# Reading the interface between a minibinder and a PqqD family protein

The starting design is a 76-residue minibinder that lays one strand alongside a strand of its target, with helices and loops gathered around the pairing. The target is a PqqD family protein from Alicyclobacillus fastidiosus.

Target sequence: MADQFKISPHLEVVEADDEWIVLNASNYTITKLNKSGGQILSLLKNPASLRGMVDHLRDQYANVDQHTESEISAFLQELLEIGLVEPVNS

Starting design: ENAVKAILREIYRLAEEAGRFTKVPSKGFFPIYRYRPPGPPSKELREKLRNAKTPEEKARVIEEIYQESIEEAEKQ

Structure prediction before any mutation:
């Protein structure tokens, strides 16, 4: 697995009313994320690691724990699968 | 904001209104809702998207793709 990840270059991203709307022109899809998911995606505009993502959320939210790290990992895998995120050199 | 934001919001509303597009169910801290046309767009619209150069042009073509999908579904 790559150590770092970044947002795919083919996305158009819009924040609307505490939701994030992401257009993937490569496969004609629209993805809606909540505030937390959007913050992760925004962080990935520059390459970041899973640890960096966890640390970023810990700075923003008081109740980040071990289960949150697992949820971020699962979220990241979903983003990879649907093409919103791609791995960076490892 | 800019025109791309307006177009994306309209596509989002079209997808929600239609109720025919696939959602990716998830639970927990990071729910994901994904909307996509049920099949590939027409050849004309695919070529139009391929030729689109700016984010605004791309968003407008994808809006047409969603509109086409809704119209096709309404014929039934």
């Amino acid at each position: 697995m790559a150590d770092q990840f970044k947002i795919s270059p083919h996305l158009e991203v819009v924040e609307a009313d505490d939701e994030w709307i992401v257009l993937n022109a490569s496969n004609y899809t629209i993805t809606k994320l909540n505030k937390s998911g959007g913050q992760i995606l925004s962080l990935l505009k520059n390459p970041a690691s899973l640890r960096g993502m966890v640390d970023h959320l810990r700075d923003q939210y008081a109740n980040v724990d071990q289960h949150t790290e697992s949820e971020i990992s699962a979220f990241l895998q979903e983003l990879l699968e649907i093409g919103l995120v791609e791995p960076v050199n490892s | 904001e800019n025109a791309v934001k307006a177009i994306l919001r309209e596509i989002y509303r079209l997808a929600e209104e239609a109720g025919r597009f696939t959602k990716v169910p998830s639970k927990g801290f990071f729910p994901i809702y994904r909307y996509r046309p049920p099949g590939p767009p027409s050849k004309e619209l695919r070529e139009k998207l391929r030729n689109a150069k700016t984010p605004e042009e791309k968003a407008r073509v994808i809006e047409e793709i969603y509109q086409e999908s809704i119209e096709e579904a309404e014929k039934q």

Binder Y33 and Y35, in the second strand, form backbone hydrogen bonds with target K32 and I30. The preceding loop sets binder F30 among the target's helices. The binder's first helix lies across the target's sheet, while its other helices meet target Y28.

All structures and binding changes here are computed, not measured. Each candidate carries mutations in the binder and is compared with the reference, the best design so far.

## The first helix and the loop before the pairing strand

Problem: Binder I11, in the first helix, touches target I30, and loop residue F30 nestles among target I40, L57, I72 and F75. Is I11L+F30K worth making?

Solution: Probably not; binding is predicted to fall sharply. No reliable bound arrangement emerges. Placing lysine's charge in a greasy pocket is a plausible cause, though I11L may contribute.

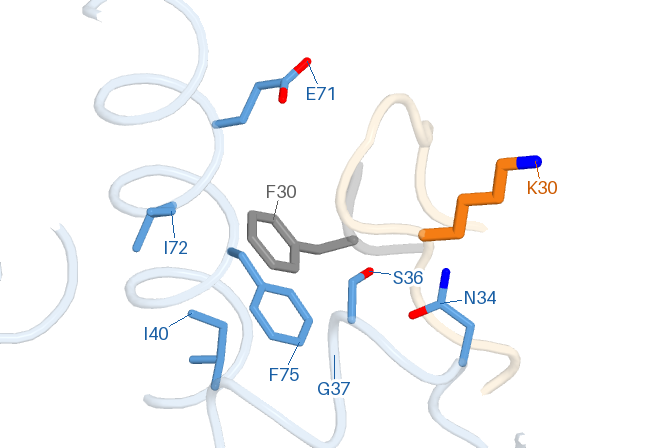
F30K beside target I40, I72 and F75, with the old side chain gray, the new one orange and target residues blue. Here and below, any dashes link polar atoms that lie close in one sampled model; the text goes by what most predictions agree on, which may be fewer bonds.

Problem: Binder I11 meets target I30, while F29 leans on target Y61 and hydrogen-bonds through its backbone to target N34 and E71. True or false: I11A+F29G would outperform the reference?

Solution: False, the two are predicted to tie. A11 only grazes target I30, and G29 keeps the bond to target N34. Neither original side chain seems essential.

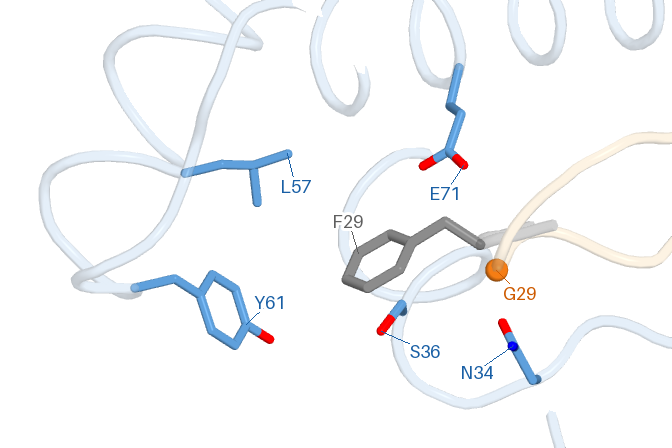
F29G near target N34, Y61 and E71.

Problem: Binder L8, in the first helix, rests against target E12, V14 and L23, and Y35 pairs with target I30. Does binding rise after L8D+Y35S?

Solution: No, predicted binding falls steeply, and the binder cannot be placed with confidence. Aspartate probably suits this largely nonpolar patch poorly, especially beside acidic target E12, but serine could also weaken the strand.

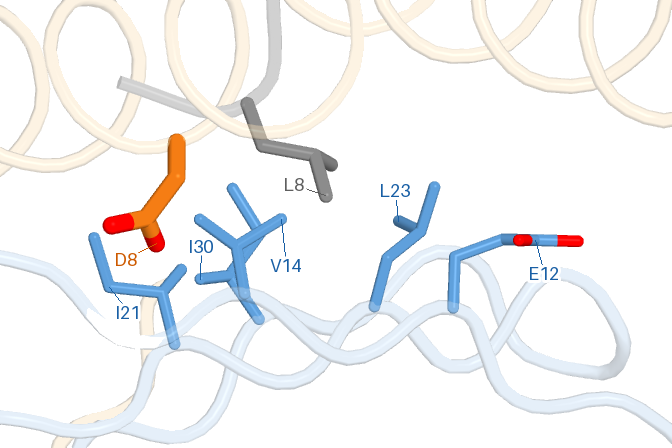
L8D laid onto the reference pose, near target E12, V14 and L23.

## The pairing strand and its surroundings

Problem: Binder E16, in the first helix, forms a salt bridge with target K32, and strand residue I32 contacts target L33, F75 and E78. Would E16K+I32Q be a stronger or weaker candidate?

Solution: Neither; it is predicted to be equivalent. The salt bridge disappears, but Q32 still meets target L33 and F75 and hydrogen-bonds to target E78, while binder R34 bonds to target T31. These gains may offset the loss.

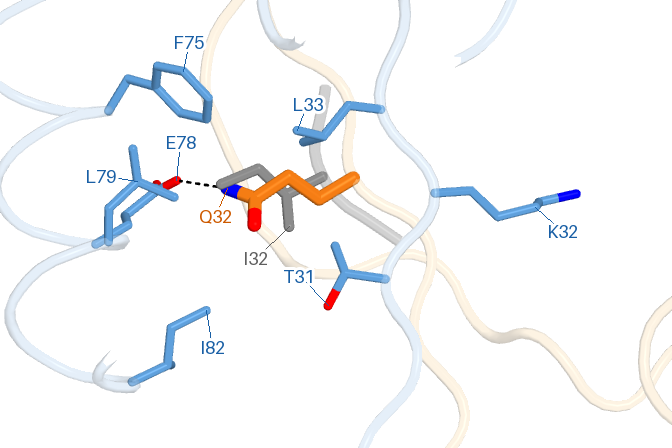
I32Q among target L33, F75 and E78.

Problem: Binder R9, in the first helix, skims target E15 and A16, and R46, in the second, brushes target Y28. Should we expect R9Y+R46F to boost binding?

Solution: No, expect a decline. With no trustworthy pose and little contact to begin with, the contacts do not explain why.

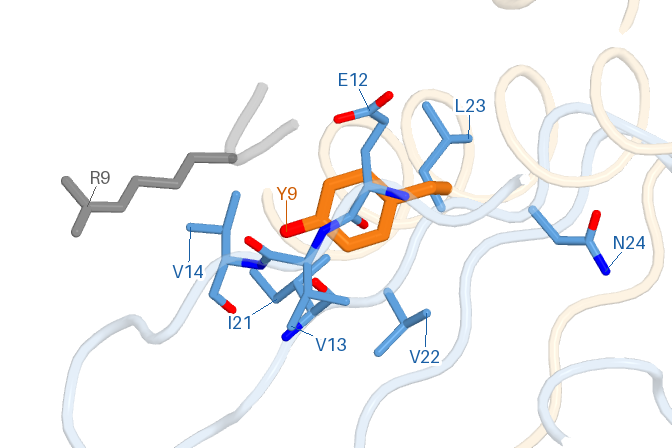
R9Y laid onto the reference pose, with target V14, I21 and L23.

Problem: Binder R34 lies against target T29 and I82, and L49, in the second helix, against target Y28. Is R34L+L49I worth it?

Solution: Not for binding; no change is expected. L34 keeps target T29 but not I82, and I49 loses steady contact. The binder shifts, bringing its V4 onto target A25 and Y28, which may compensate.

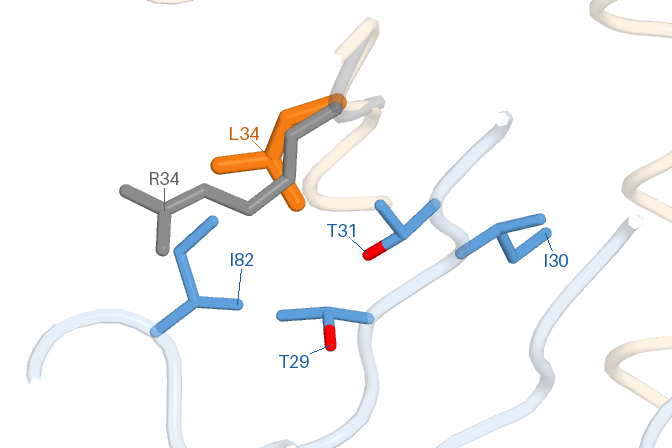
R34L beside target T29 and I82.

Problem: Binder F29 touches target N34, Y61 and E71, and F30 fills the pocket between the target's helices. True or false: F29Q+F30R would beat the reference?

Solution: False, the prediction is a tie. In a shifted pose, Q29 keeps the backbone bond to target N34. R30 lies along target G37, I40 and F75 and hydrogen-bonds to target S36 and the backbone of target Q66. Arginine may be tolerated because its stem packs while its tip finds polar partners.

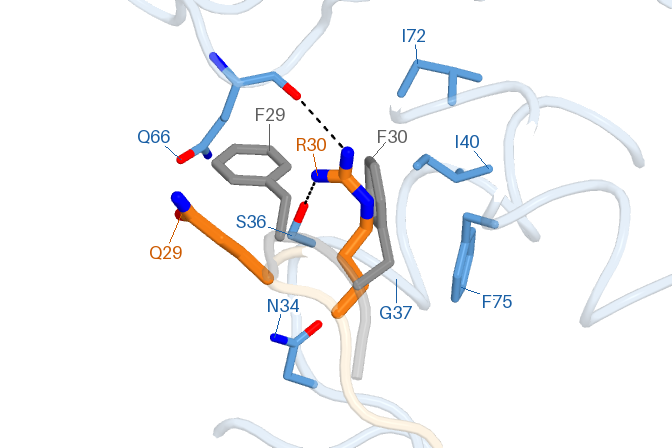
F29Q+F30R with target N34, S36, Q66 and F75.

Problem: Binder K5, in the first helix, touches target V14, and R36, just past the strand, touches target T29. Does binding rise after K5R+R36H?

Solution: No, computed binding stays flat. R5 moves to target A16, and H36 makes only glancing contact. Salt bridges form from binder R9 to target D17 and binder K58 to target E12, while binder E16 loses its own, apparently an even trade.

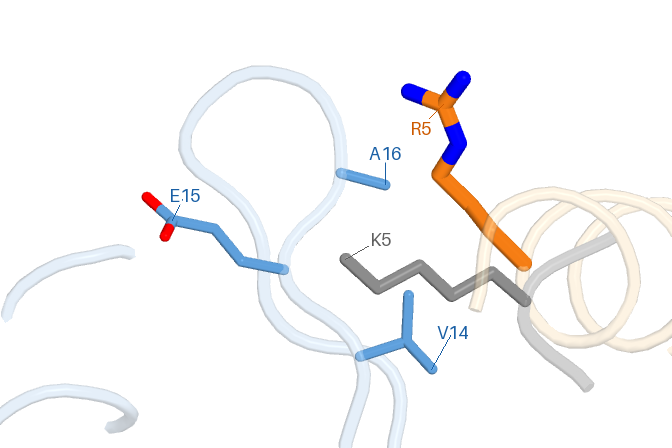
K5R alongside target V14, E15 and A16.

## Around target Y28

Problem: In the binder's third helix, P55 scarcely reaches target E12, and I62 sits on target L23. Would P55V+I62M be stronger or weaker?

Solution: Stronger, by prediction, and it becomes the reference. V55 settles against target E12, and both M62 and binder R46 engage target Y28. Flexible methionine may fit that ring well, although either mutation could supply the gain.

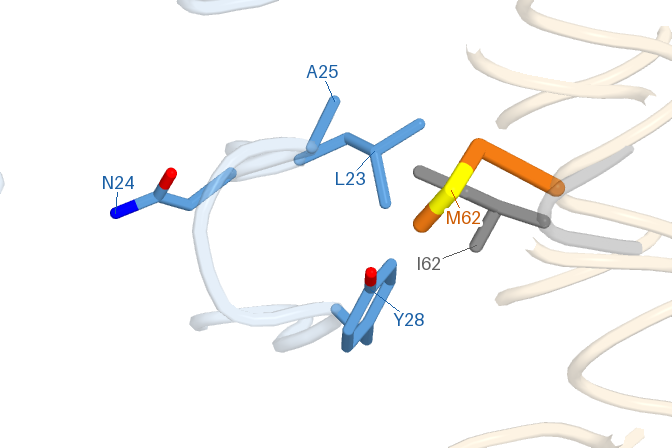
I62M near target L23 and Y28.

Problem: Binder R34 contacts target T29 and I82. Y66, in the third helix, touches target I30 and hydrogen-bonds to the backbone of target Y28. Should we expect a boost from R34K+Y66R?

Solution: No, expect a large decline. K34 retains only target I82, R66 has no stable partner, and binder R46 and M62 both leave target Y28. Losing the tyrosine may loosen this whole cluster, though its effect is not isolated.

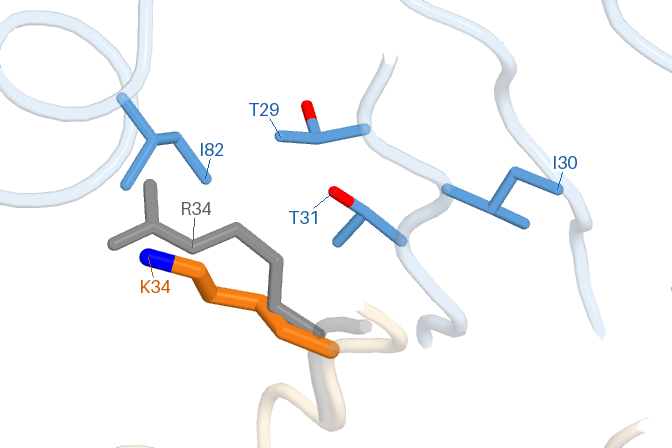
R34K beside target T29 and I82.

Problem: Binder Y33 meets target K32 through both backbone and side chain, and R46 rests on target Y28. Is Y33W+R46I worth making?

Solution: Probably not; a large loss of binding is predicted. W33 preserves the contacts with target K32, but the pose shifts, and binder I46 and L49 are out of touch with target Y28. Disruption around that ring is a likely contributor.

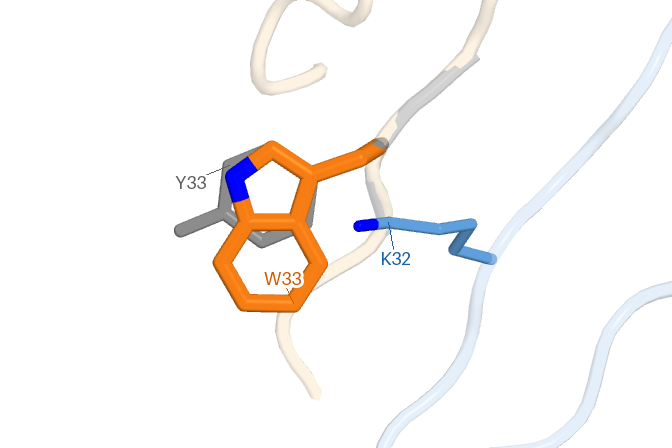
Y33W next to target K32.

## The loops flanking the strand

Problem: In the binder's loops, F21 has no lasting target contact, and P37 lies against target Y28. True or false: F21E+P37W would outperform the reference?

Solution: False, it is predicted to do far worse. E21 finds no partner, and W37 merely brushes target Y28. Rigid proline may shape its loop, or F21 may support the binder's own fold.

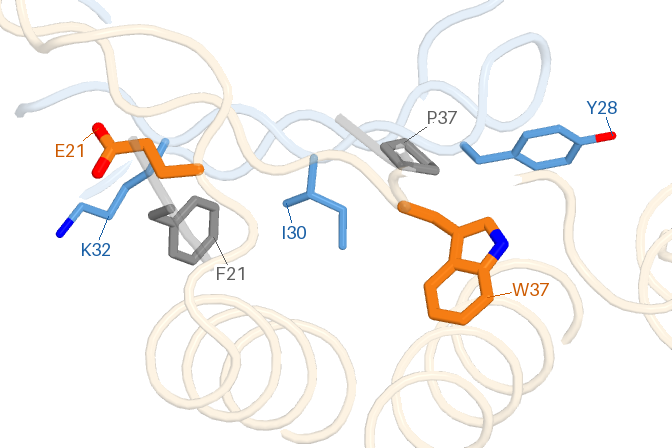
F21E+P37W with target Y28, I30 and K32.

Problem: Binder I11 touches target I30, and F30 occupies the pocket lined by target I40, L57, I72 and F75. Does binding rise after I11M+F30N?

Solution: No, modelled binding drops sharply. M11 only skims target Y28 and I30. N30 bonds to target S36 and touches target F75, but probably leaves empty much of the space that phenylalanine or arginine can reach. I11M may share the blame.

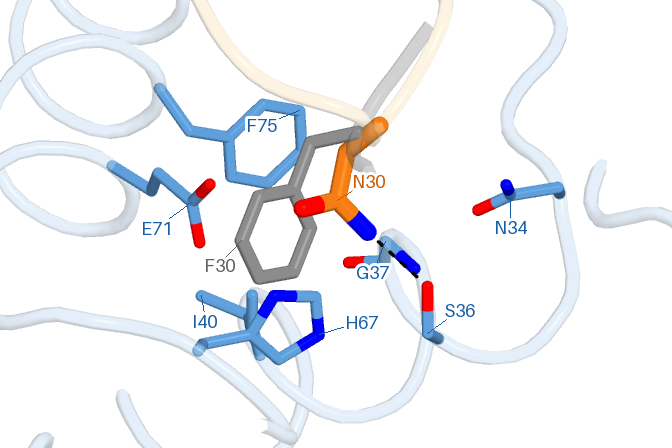
F30N among target S36, I40 and F75.

## Along target T29 to K32

Problem: Binder Y33 pairs with and leans on target K32, while R46 contacts target Y28. Would Y33W+R46E be stronger or weaker?

Solution: Neither; predicted binding is equivalent. W33 keeps its hold on target K32, and E46 hydrogen-bonds to target Y28. This candidate differs from Y33W+R46I only at position 46, so isoleucine accounts for the gap between them. A long polar side chain seems better able to stay with the tyrosine.

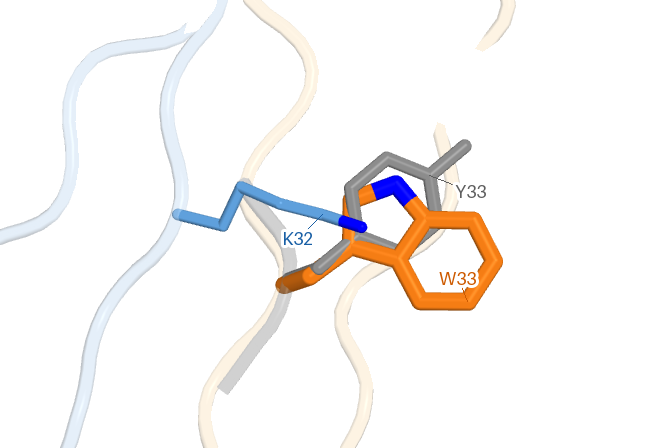
Y33W beside target K32.

Problem: Binder Y33 lies against target K32, and P37 against target Y28. Should we expect Y33Q+P37F to boost binding?

Solution: No, expect a steep decline. Q33 keeps only the backbone pairing, and F37 hardly reaches target Y28. Both aromatic replacements for P37 accompany large predicted losses, suggesting that proline matters, although neither was made alone.

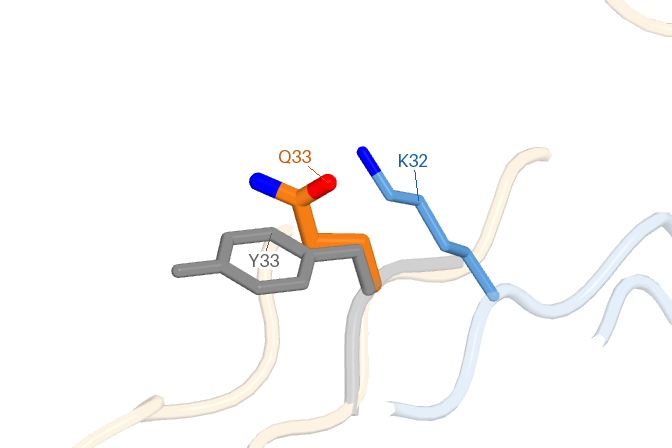
Y33Q next to target K32.

Problem: Binder Y35 pairs with the backbone of target I30, and V55 touches target E12. Is Y35M+V55I worth it?

Solution: Not for binding; no change is expected. M35 keeps the pairing and adds packing against target I30, and I55 extends to target V14, while binder R36 leaves target T29. The backbone bond evidently does not require tyrosine.

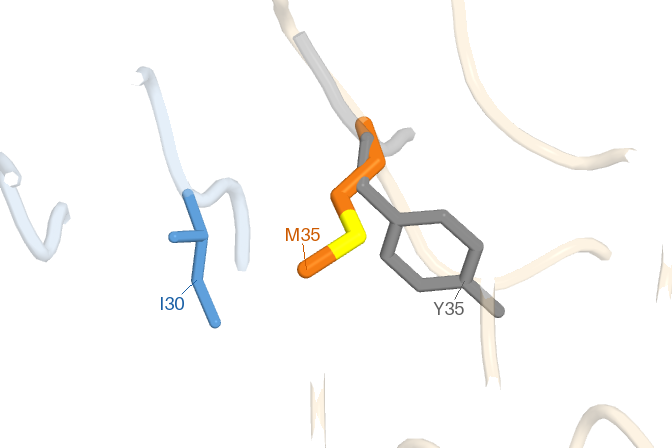
Y35M beside target I30.

Problem: Binder Y33 holds target K32 by backbone and ring, and R46 rests on target Y28. True or false: Y33V+R46K would outperform the reference?

Solution: True, it is predicted to bind better and becomes the reference. V33 keeps only the backbone bond, and K46 stays on target Y28. No added contact explains the gain; valine's preference for strands may help, but so may the lysine.

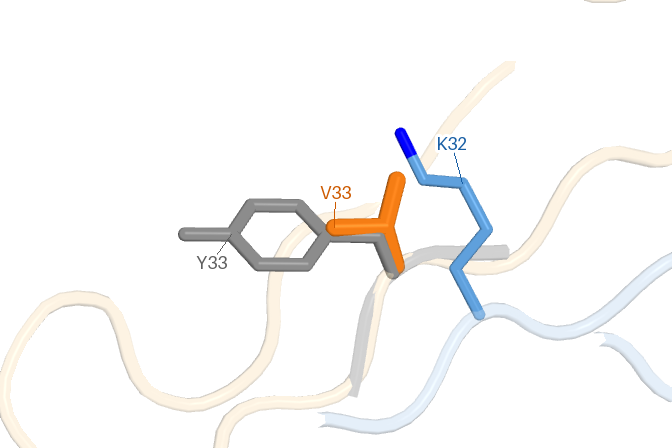
Y33V next to target K32.

Problem: Binder P25, in the first strand, makes no steady contact, while R34 touches target T29 and I82. Does binding rise after P25R+R34L?

Solution: Yes, predicted binding rises, and both mutations are kept. R25 reaches target E78, where its positive charge may be welcome, and L34 offers target T29 and I82 a nonpolar surface. R34L appeared earlier in a tie, but with a different partner and background, so the credit cannot be divided.

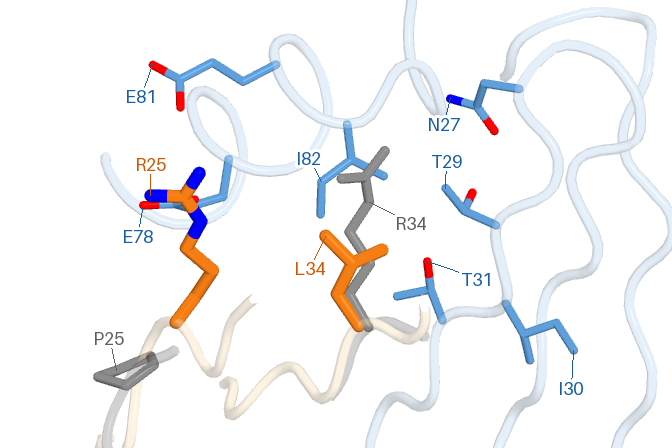
P25R+R34L with target T29, E78 and I82.

## What this target wants

The best design carries P25R+Y33V+R34L+R46K+P55V+I62M. It has a confidently modelled interface and is predicted to bind far better than the start.

Final design: ENAVKAILREIYRLAEEAGRFTKVRSKGFFPIVLYRPPGPPSKELKEKLRNAKTVEEKARVMEEIYQESIEEAEKQ

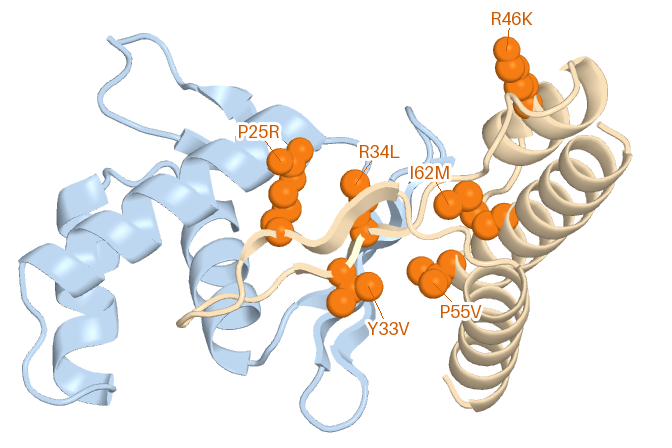
The whole final complex, with the target pale blue, the binder pale orange and side chains that differ from the start as orange spheres.

The predictions favor a binder strand that pairs through positions 33 and 35 with target K32 and I30. Neither position needs an aromatic ring: valine serves at 33, and tyrosine or methionine at 35. Nearby, they favor arginine at 25 together with leucine at 34, facing target E78 and I82. The target's helical pocket appears to want a large side chain at binder 30. Phenylalanine suits it and arginine can be tolerated, whereas lysine and asparagine both appear in large predicted losses.

Around target Y28, the favored binder residues are proline at 37, a long polar side chain such as lysine at 46, tyrosine at 66 and methionine at 62, the last accompanied by valine at 55 against target E12. On the target's sheet, a nonpolar residue at binder 8 looks safest.

The predictions argue against aspartate at binder 8, aromatics at 37, hydrophobic replacements at 46 and arginine at 66. Because the mutations came in pairs, most of these preferences remain inferences.